Residue choices in a minibinder for Immunity protein 22

The target is Immunity protein 22 from Acinetobacter, shown here as a chain that may be one domain of the full protein: MQKNDYVSIWGGVLDSHDSLNSYTFNDYSWDGEFVGSSFSKEFEIDFVDDDFIEKDFHNLTSNFEIILDGFSYSDKIKEEIALKGFRLPFPINSIILIYNYSYELDKTTENFTFLCAVPYK
The binder is a 94-residue minibinder, and the first template is this sequence: MSLREKLIAVLEAIIGAHEGRVIPSSDPEVSRIVERFLREGDTEDVRKLAQRAILDAETEEDRERYSRVRDVLDMRISPEFYARLRARLEELRQ

Predicted starting complex, target first:
């Protein structure tokens, strides 16, 4: 659900930066209605605002602090993850953040896993 | 400085430098972002500033203005890049 000041975080392993771009590419119908991406369909997300998504393809690692470097509000996000006690369950090379959104399902798909939702402000 | 003011100042400085002008700033973040852009030709820090402005925008109109700036910053640096960036700066000033 849309939720100001929260960010939802997913992680996984993909083959390439291009695979991540394709996985997250949001389609729209001819009349402008949101159709979504493979990512949004797999996680049953009804709408993704392209203004609030950030993503990265990086070297495989379980070091969440390094992975999160460079994302908007990363210092606060790292702090809140630590307060929550969340640790990456496995190494990832791909990460997706949706700001102003709090994902409510506990879901893992073939490609990606929902990791956590935290405040970012 | 607000994120809007910082973004405007950064855009003014990088466009000005392209046009042969030096526009100094007393804001350390603005100075750091501009210096990196001029030294490395890398839009990453400017893009991150625009993204923060998008996240903090108070109105949908302001969010759309910042989004258009970010979209230009994803382009390869070229004469078209600067022309489009100048147009976005003018929108921000209104």
């Amino acid at each position: 659900m849309q939720k100001n000041d929260y960010v939802s975080i997913w992680g996984g392993v993909l083959d390439s930066h291009d695979s991540l771009n394709s996985y997250t590419f949001n389609d729209y119908s001819w009349d402008g209605e949101f159709v979504g991406s493979s990512f949004s369909k797999e996680f049953e997300i009804d709408f993704v605002d392209d203004d609030f998504i950030e993503k990265d393809f990086h070297n495989l690692t379980s070091n969440f602090e390094i992975i999160l470097d460079g994302f908007s509000y990363s210092d606060k996000i790292k702090e809140e993850i630590a307060l929550k006690g969340f640790r990456l369950p496995f190494p990832i090379n791909s990460i997706i953040l949706i700001y102003n959104y709090s994902y409510e399902l506990d879901k893992t798909t073939e490609n990606f896993t929902f990791l956590c939702a935290v405040p970012y402000k | 400085m607000s994120l809007r003011e910082k973004l405007i100042a950064v855009l003014e400085a990088i466009i000005g430098a392209h046009e042969g002008r030096v526009i100094p700033s007393s804001d350390p973040e603005v100075s750091r972002i501009v210096e990196r852009f001029l030294r490395e030709g890398d839009t990453e820090d400017v893009r991150k500033l625009a993204q923060r402005a998008i996240l903090d925008a108070e109105t949908e109109e302001d969010r759309e203005r910042y989004s258009r700036v970010r979209d230009v910053l994803d382009m390869r640096i070229s004469p078209e890049f600067y022309a489009r960036l100048r147009a976005r700066l003018e929108e921000l000033r209104q």
Every structure and every binding effect described in this document is inferred by computation; none has been observed in an experiment.

It is p.Ser26Asp whose consequences for binding are reported here: predicted binding holds, at about the level of the template. Ser26 lies in a loop of the binder and has no steady contact with the target, and Asp26 has none either. An added negative charge probably matters little where nothing on the target is near enough to feel it. The template keeps Ser26.

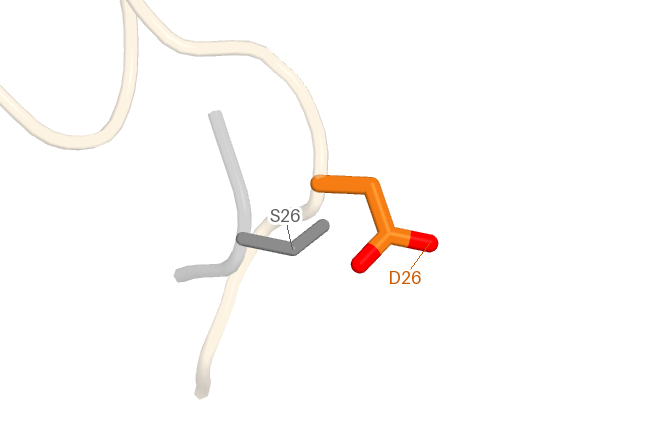
Close-up of p.Ser26Asp, with the old side chain in gray and the new one in orange; no target residue, which would be blue, is close enough to be drawn. Dashes in these pictures mark polar contacts in a single prediction; a bond that most other predictions lack is treated as absent in the text.

Relative to the template, p.Arg63Gln makes the binder a much better predicted binder of the target. Position 63 is in helix 4 of the binder. Arg63 forms salt bridges with the target's Asp49 and Asp51 and rests against its Phe52. Gln63 replaces the salt bridges with hydrogen bonds to the same two aspartates and keeps the contact with Phe52. Two hydrogen bonds from the binder's backbone also appear, from Leu55 to the target's Asn100 and from Ala57 to its Lys3. A neutral polar side chain seems able to serve these acids without a full charge, though the new backbone contacts may contribute. Gln63 enters the template.

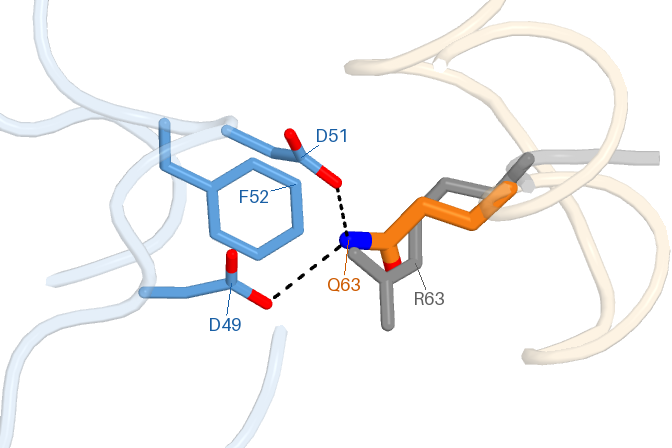
Close-up of p.Arg63Gln with the target's Asp49, Asp51 and Phe52.

It is p.Glu44Phe that is being evaluated, and the resulting design is predicted to be a much looser binder of the target than the template. Residue 44 is in helix 3 of the binder. Neither Glu44 nor Phe44 makes a steady contact with the target in these models, so the contacts do not explain the size of the loss. Glu44 stays.

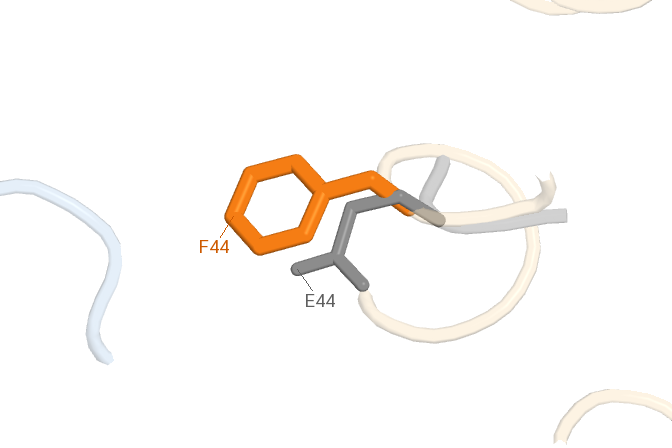
Close-up of p.Glu44Phe; no target residue is close enough to be drawn.

Against the target, the p.Gln51Leu variant is predicted to perform much worse than the template. In helix 3 of the binder, the side chain of Gln51 hydrogen-bonds to the backbone of the target's Asp51. Leucine cannot make that bond, but the model finds no reliable placement for the variant, so its new contacts cannot be read and the cause remains open. The template keeps Gln51.

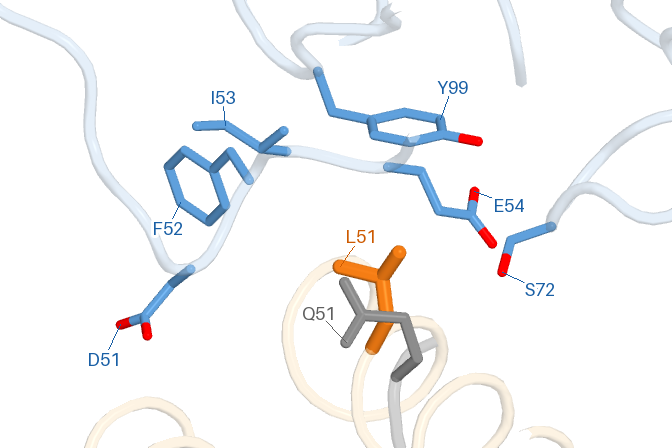
Close-up of p.Gln51Leu with the target's Asp51, Phe52, Ile53, Glu54, Ser72 and Tyr99.

With p.Leu3Tyr on this binder, the design is expected to bind the target more loosely. Leu3, in helix 1, only grazes the target's Tyr73, and Tyr3 does no more. Elsewhere, the backbone hydrogen bond from the binder's Leu55 to the target's Asn100 disappears. The larger aromatic ring seems to bring no compensating contact of its own. Leu3 is retained.

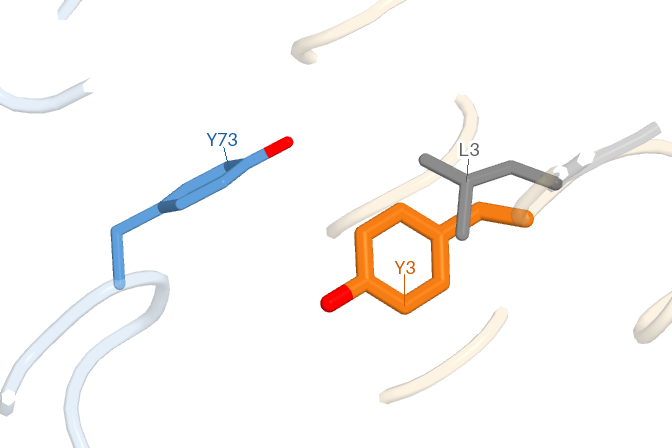
Close-up of p.Leu3Tyr with the target's Tyr73.

The predicted grip of the p.Leu55Met variant on the target loosens greatly. Leu55, in helix 3 of the binder, sits among the target's Phe52, Tyr73 and Tyr99, while its backbone hydrogen-bonds to the target's Lys3 and Asn100. Methionine is also nonpolar, yet the variant has no dependable modelled pose. The longer, unbranched side chain may suit this aromatic surroundings less well than leucine. Leu55 remains in the template.

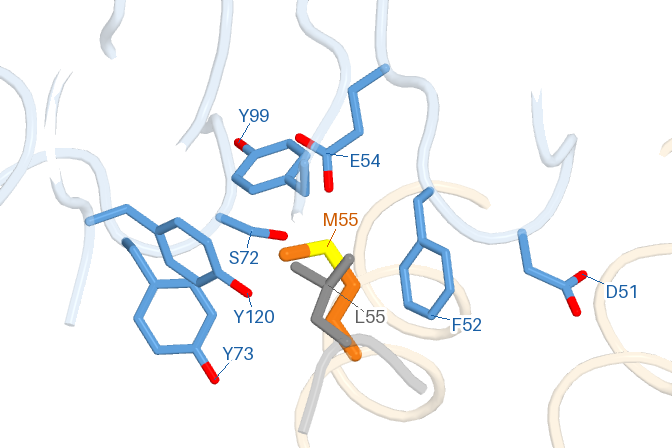
Close-up of p.Leu55Met with the target's Asp51, Phe52, Glu54, Ser72, Tyr73, Tyr99 and Tyr120.

It is p.Ser67Lys whose consequences for binding are reported here: predicted binding worsens sharply. Ser67, in helix 4 of the binder, hydrogen-bonds to the target's Asp51. Lysine carries a charge opposite to that of aspartate, which might look like an advantage, but no trustworthy pose emerges to show where it goes. Its much greater length may be hard to accommodate where a small serine fits. Ser67 stays.

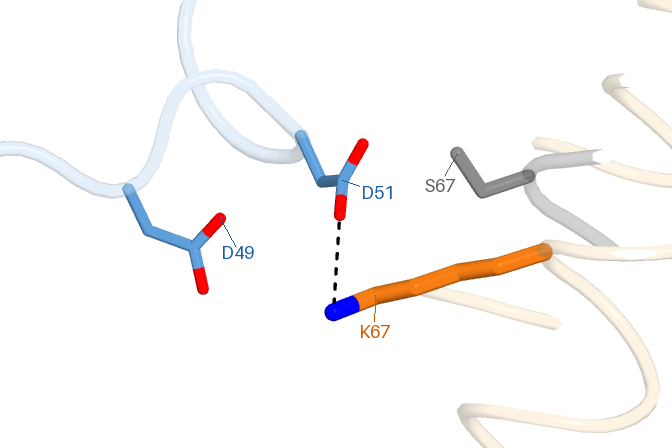
Close-up of p.Ser67Lys with the target's Asp49 and Asp51.

Relative to the template, p.Gln63Phe makes the binder a much poorer predicted binder of the target. Gln63 hydrogen-bonds to the target's Asp49 and Asp51 and lies against Phe52. Phenylalanine could in principle meet Phe52, but its side chain cannot hydrogen-bond to the two acids in the same way, which is a likely part of the loss. The variant's pose is too uncertain for its actual contacts to be described. The template keeps Gln63.

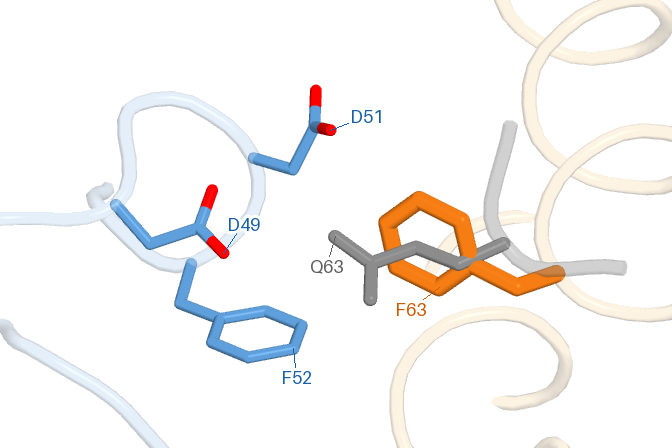
Close-up of p.Gln63Phe with the target's Asp49, Asp51 and Phe52.

It is p.Gln63Val that is being evaluated, and the resulting design is predicted to be a much looser binder of the target than the template. Val63 still lies against the target's Asp51, but the hydrogen bonds to Asp49 and Asp51 and the contact with Phe52 are gone. The backbone hydrogen bond from the binder's Ala57 to the target's Lys3 is lost too. A nonpolar side chain beside acids probably cannot repay the missing polar contacts. Gln63 is kept.

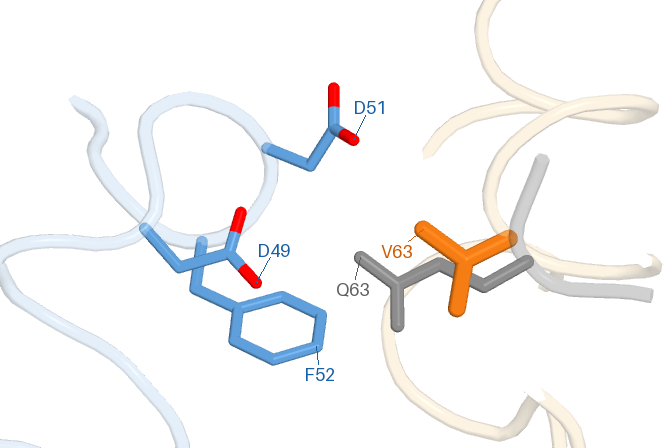
Close-up of p.Gln63Val with the target's Asp49, Asp51 and Phe52.

Against the target, the p.Gln63Ala variant is predicted to perform much worse than the template. Alanine is small and nonpolar, so it can replace neither the hydrogen bonds of Gln63 to the target's Asp49 and Asp51 nor much of its contact with Phe52. That loss is a plausible reason for the result, although the model offers no settled pose in which to check it. Gln63 stays in place.

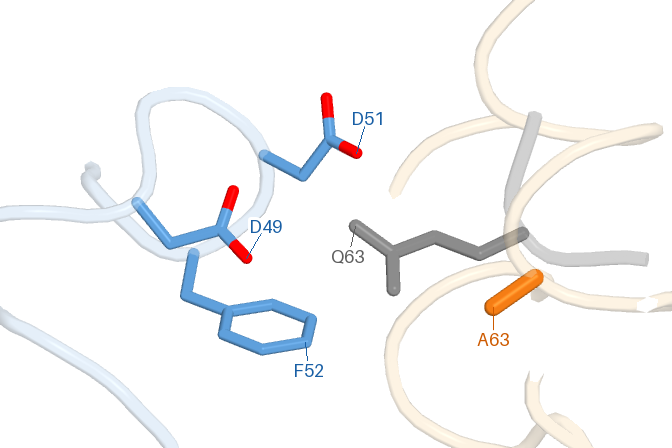
Close-up of p.Gln63Ala with the target's Asp49, Asp51 and Phe52.

With p.Arg70Lys on this binder, the design is expected to bind the target more loosely. Arg70, in helix 4, forms a salt bridge with the target's Asp51. Lys70 has the same positive charge but makes no steady contact, and the backbone hydrogen bond from the binder's Ala57 to the target's Lys3 is also lost. Positive charge alone therefore appears insufficient here; the larger arginine head group may be better suited to holding the acid. Arg70 is retained.

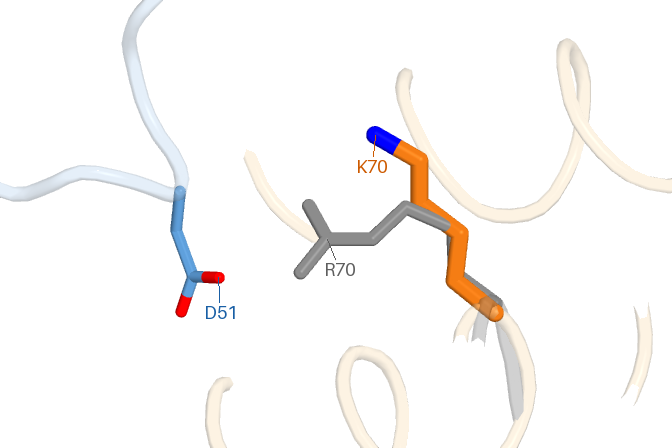
Close-up of p.Arg70Lys with the target's Asp51.

The predicted grip of the p.Leu55Phe variant on the target loosens greatly. Phe55 still touches the target's Phe52, Tyr73 and Tyr99, and its backbone still hydrogen-bonds to Asn100, but no longer to Lys3. Nearby, the binder's Asp56 loses its hydrogen bond to the target's Tyr73, and Ala57 loses its backbone bond to Lys3. The bulkier ring may keep the aromatic contacts at the expense of its neighbours. Leu55 stays.

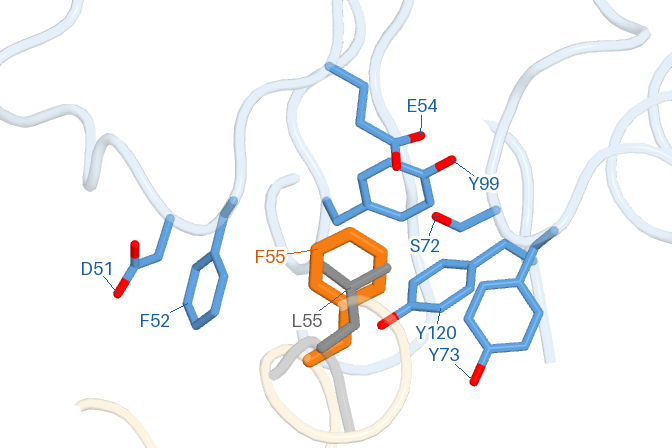
Close-up of p.Leu55Phe with the target's Asp51, Phe52, Glu54, Ser72, Tyr73, Tyr99 and Tyr120.

It is p.Arg52Glu whose consequences for binding are reported here: predicted binding holds, at about the level of the template. Arg52, in helix 3 of the binder, lies against the target's Tyr73, and Glu52 does the same despite its opposite charge. The binder's Ile54 loses its contact with the target's Phe52, with little apparent cost. The sign of the charge seems to matter little beside an uncharged tyrosine. The template keeps Arg52.

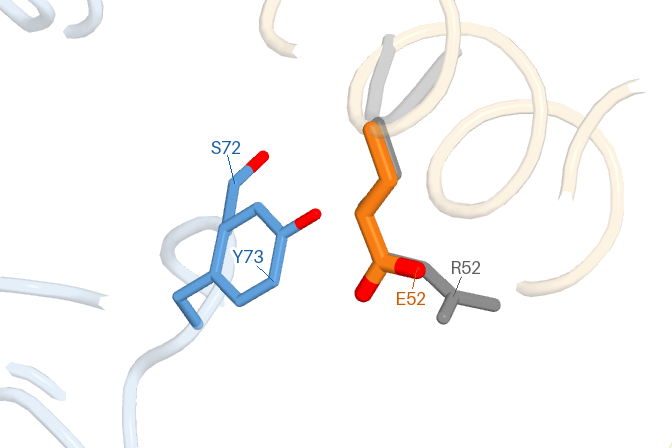
Close-up of p.Arg52Glu with the target's Ser72 and Tyr73.

Relative to the template, p.Asp56Ser makes the design a poorer predicted binder of the target. The binder's Asp56, in helix 3, hydrogen-bonds to the target's Tyr73 and forms a salt bridge with its Lys121. Ser56 merely grazes Tyr73, and having no charge it cannot replace the salt bridge. The pose also shifts. The binder's Lys48 gains a salt bridge with the target's own Asp56, and Gln51 gains hydrogen bonds to the backbone of the target's Asp50 and Ile53. Against this, Ile54 loses Phe52, while Leu55 loses its contact with Tyr73 and its backbone bond to Asn100. The gains do not appear to cover the losses. The binder's Asp56 stays.

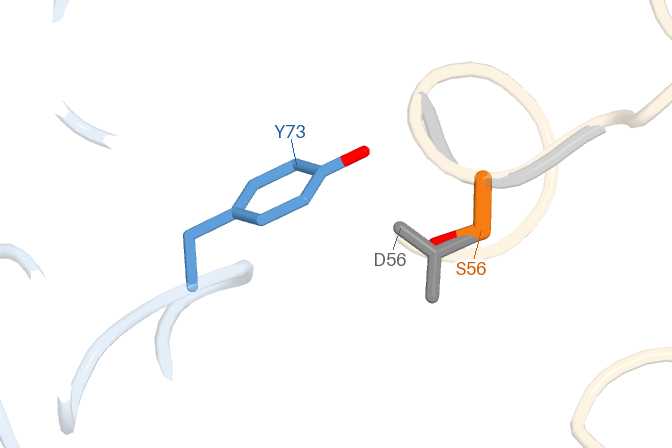
Close-up of p.Asp56Ser with the target's Tyr73, the old binder laid onto the new pose.

It is p.Gln51Val that is being evaluated, and the resulting design is predicted to be a much tighter binder of the target than the template. Val51 gives up the hydrogen bond to the backbone of the target's Asp51 and lies instead against Asp51 and Glu54. The pose shifts: the binder's Arg36 gains a salt bridge with the target's Asp56, while Asp42 comes to rest on His17 and Glu44 hydrogen-bonds to it. Three contacts vanish: the backbone bonds from Leu55 to Asn100 and from Ala57 to Lys3, and the salt bridge between the binder's Asp56 and the target's Lys121. Since leucine fares badly at this position, valine's smaller size, rather than nonpolar character alone, may be what helps. Val51 enters the template.

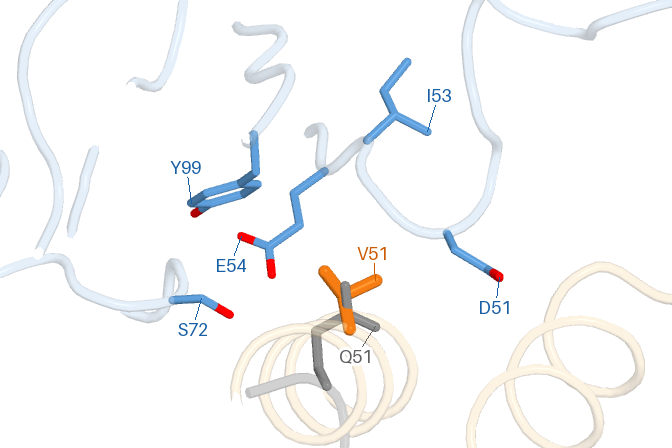
Close-up of p.Gln51Val with the target's Asp51, Ile53, Glu54, Ser72 and Tyr99.

Against the target, the p.Asp42Ser variant is predicted to perform better than the template. Asp42, in a loop of the binder, rests on the target's His17, which Ser42 hardly reaches. Glu44 now lies against the target's Asp56, an approach of like charges that should not help by itself. Removing one negative charge from a binder that faces several acids may ease repulsion, but the contacts do not settle the matter. Ser42 enters the template.

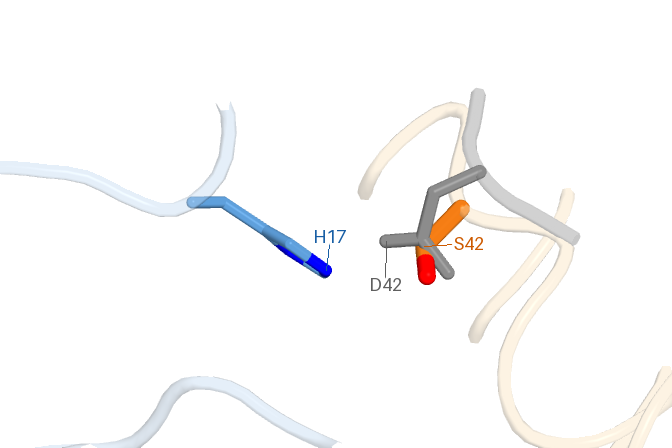
Close-up of p.Asp42Ser with the target's His17.

The best design overall is therefore the one carrying p.Arg63Gln, p.Gln51Val and p.Asp42Ser, predicted to bind far better than the starting sequence: MSLREKLIAVLEAIIGAHEGRVIPSSDPEVSRIVERFLREGSTEDVRKLAVRAILDAETEEDQERYSRVRDVLDMRISPEFYARLRARLEELRQ

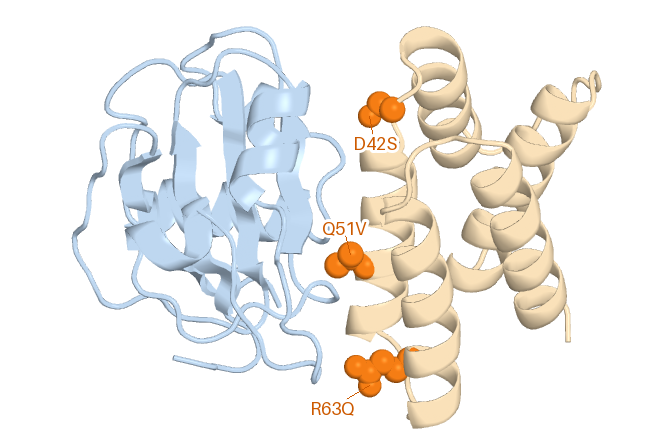
The whole final complex, with the target in pale blue, the binder in pale orange, and the side chains that differ from the start as orange spheres.

What the predictions favor is a binder whose helices 3 and 4 answer two features of this target: a cluster of acids and a patch of aromatic rings. Leu55 of the binder serves the rings, Phe52, Tyr73 and Tyr99, and neither methionine nor phenylalanine replaces it well. Near the acids, position 63 favors glutamine over arginine and over every nonpolar residue tried, although its contacts are not prominent in the final model. Position 67 favors a small polar serine that bonds to Asp51, and position 70 favors arginine over lysine for the same acid. Position 51 favors valine, but not leucine.

The binder's Asp56 is better kept than changed to serine, and its bond to Tyr73 persists in the final model. There, Arg36 and Lys48 form salt bridges with the target's Asp56, and Glu44 meets His17 and Lys55; of these three, only Glu44 has been varied, and phenylalanine is predicted to be much worse. Serine is favored over aspartate at position 42, for reasons that remain uncertain. Positions 26 and 52 tolerate the single changes tried. The choices to avoid are nonpolar residues at position 63, lysine at positions 67 and 70, and the assumption that opposite charge alone secures a contact with an acid.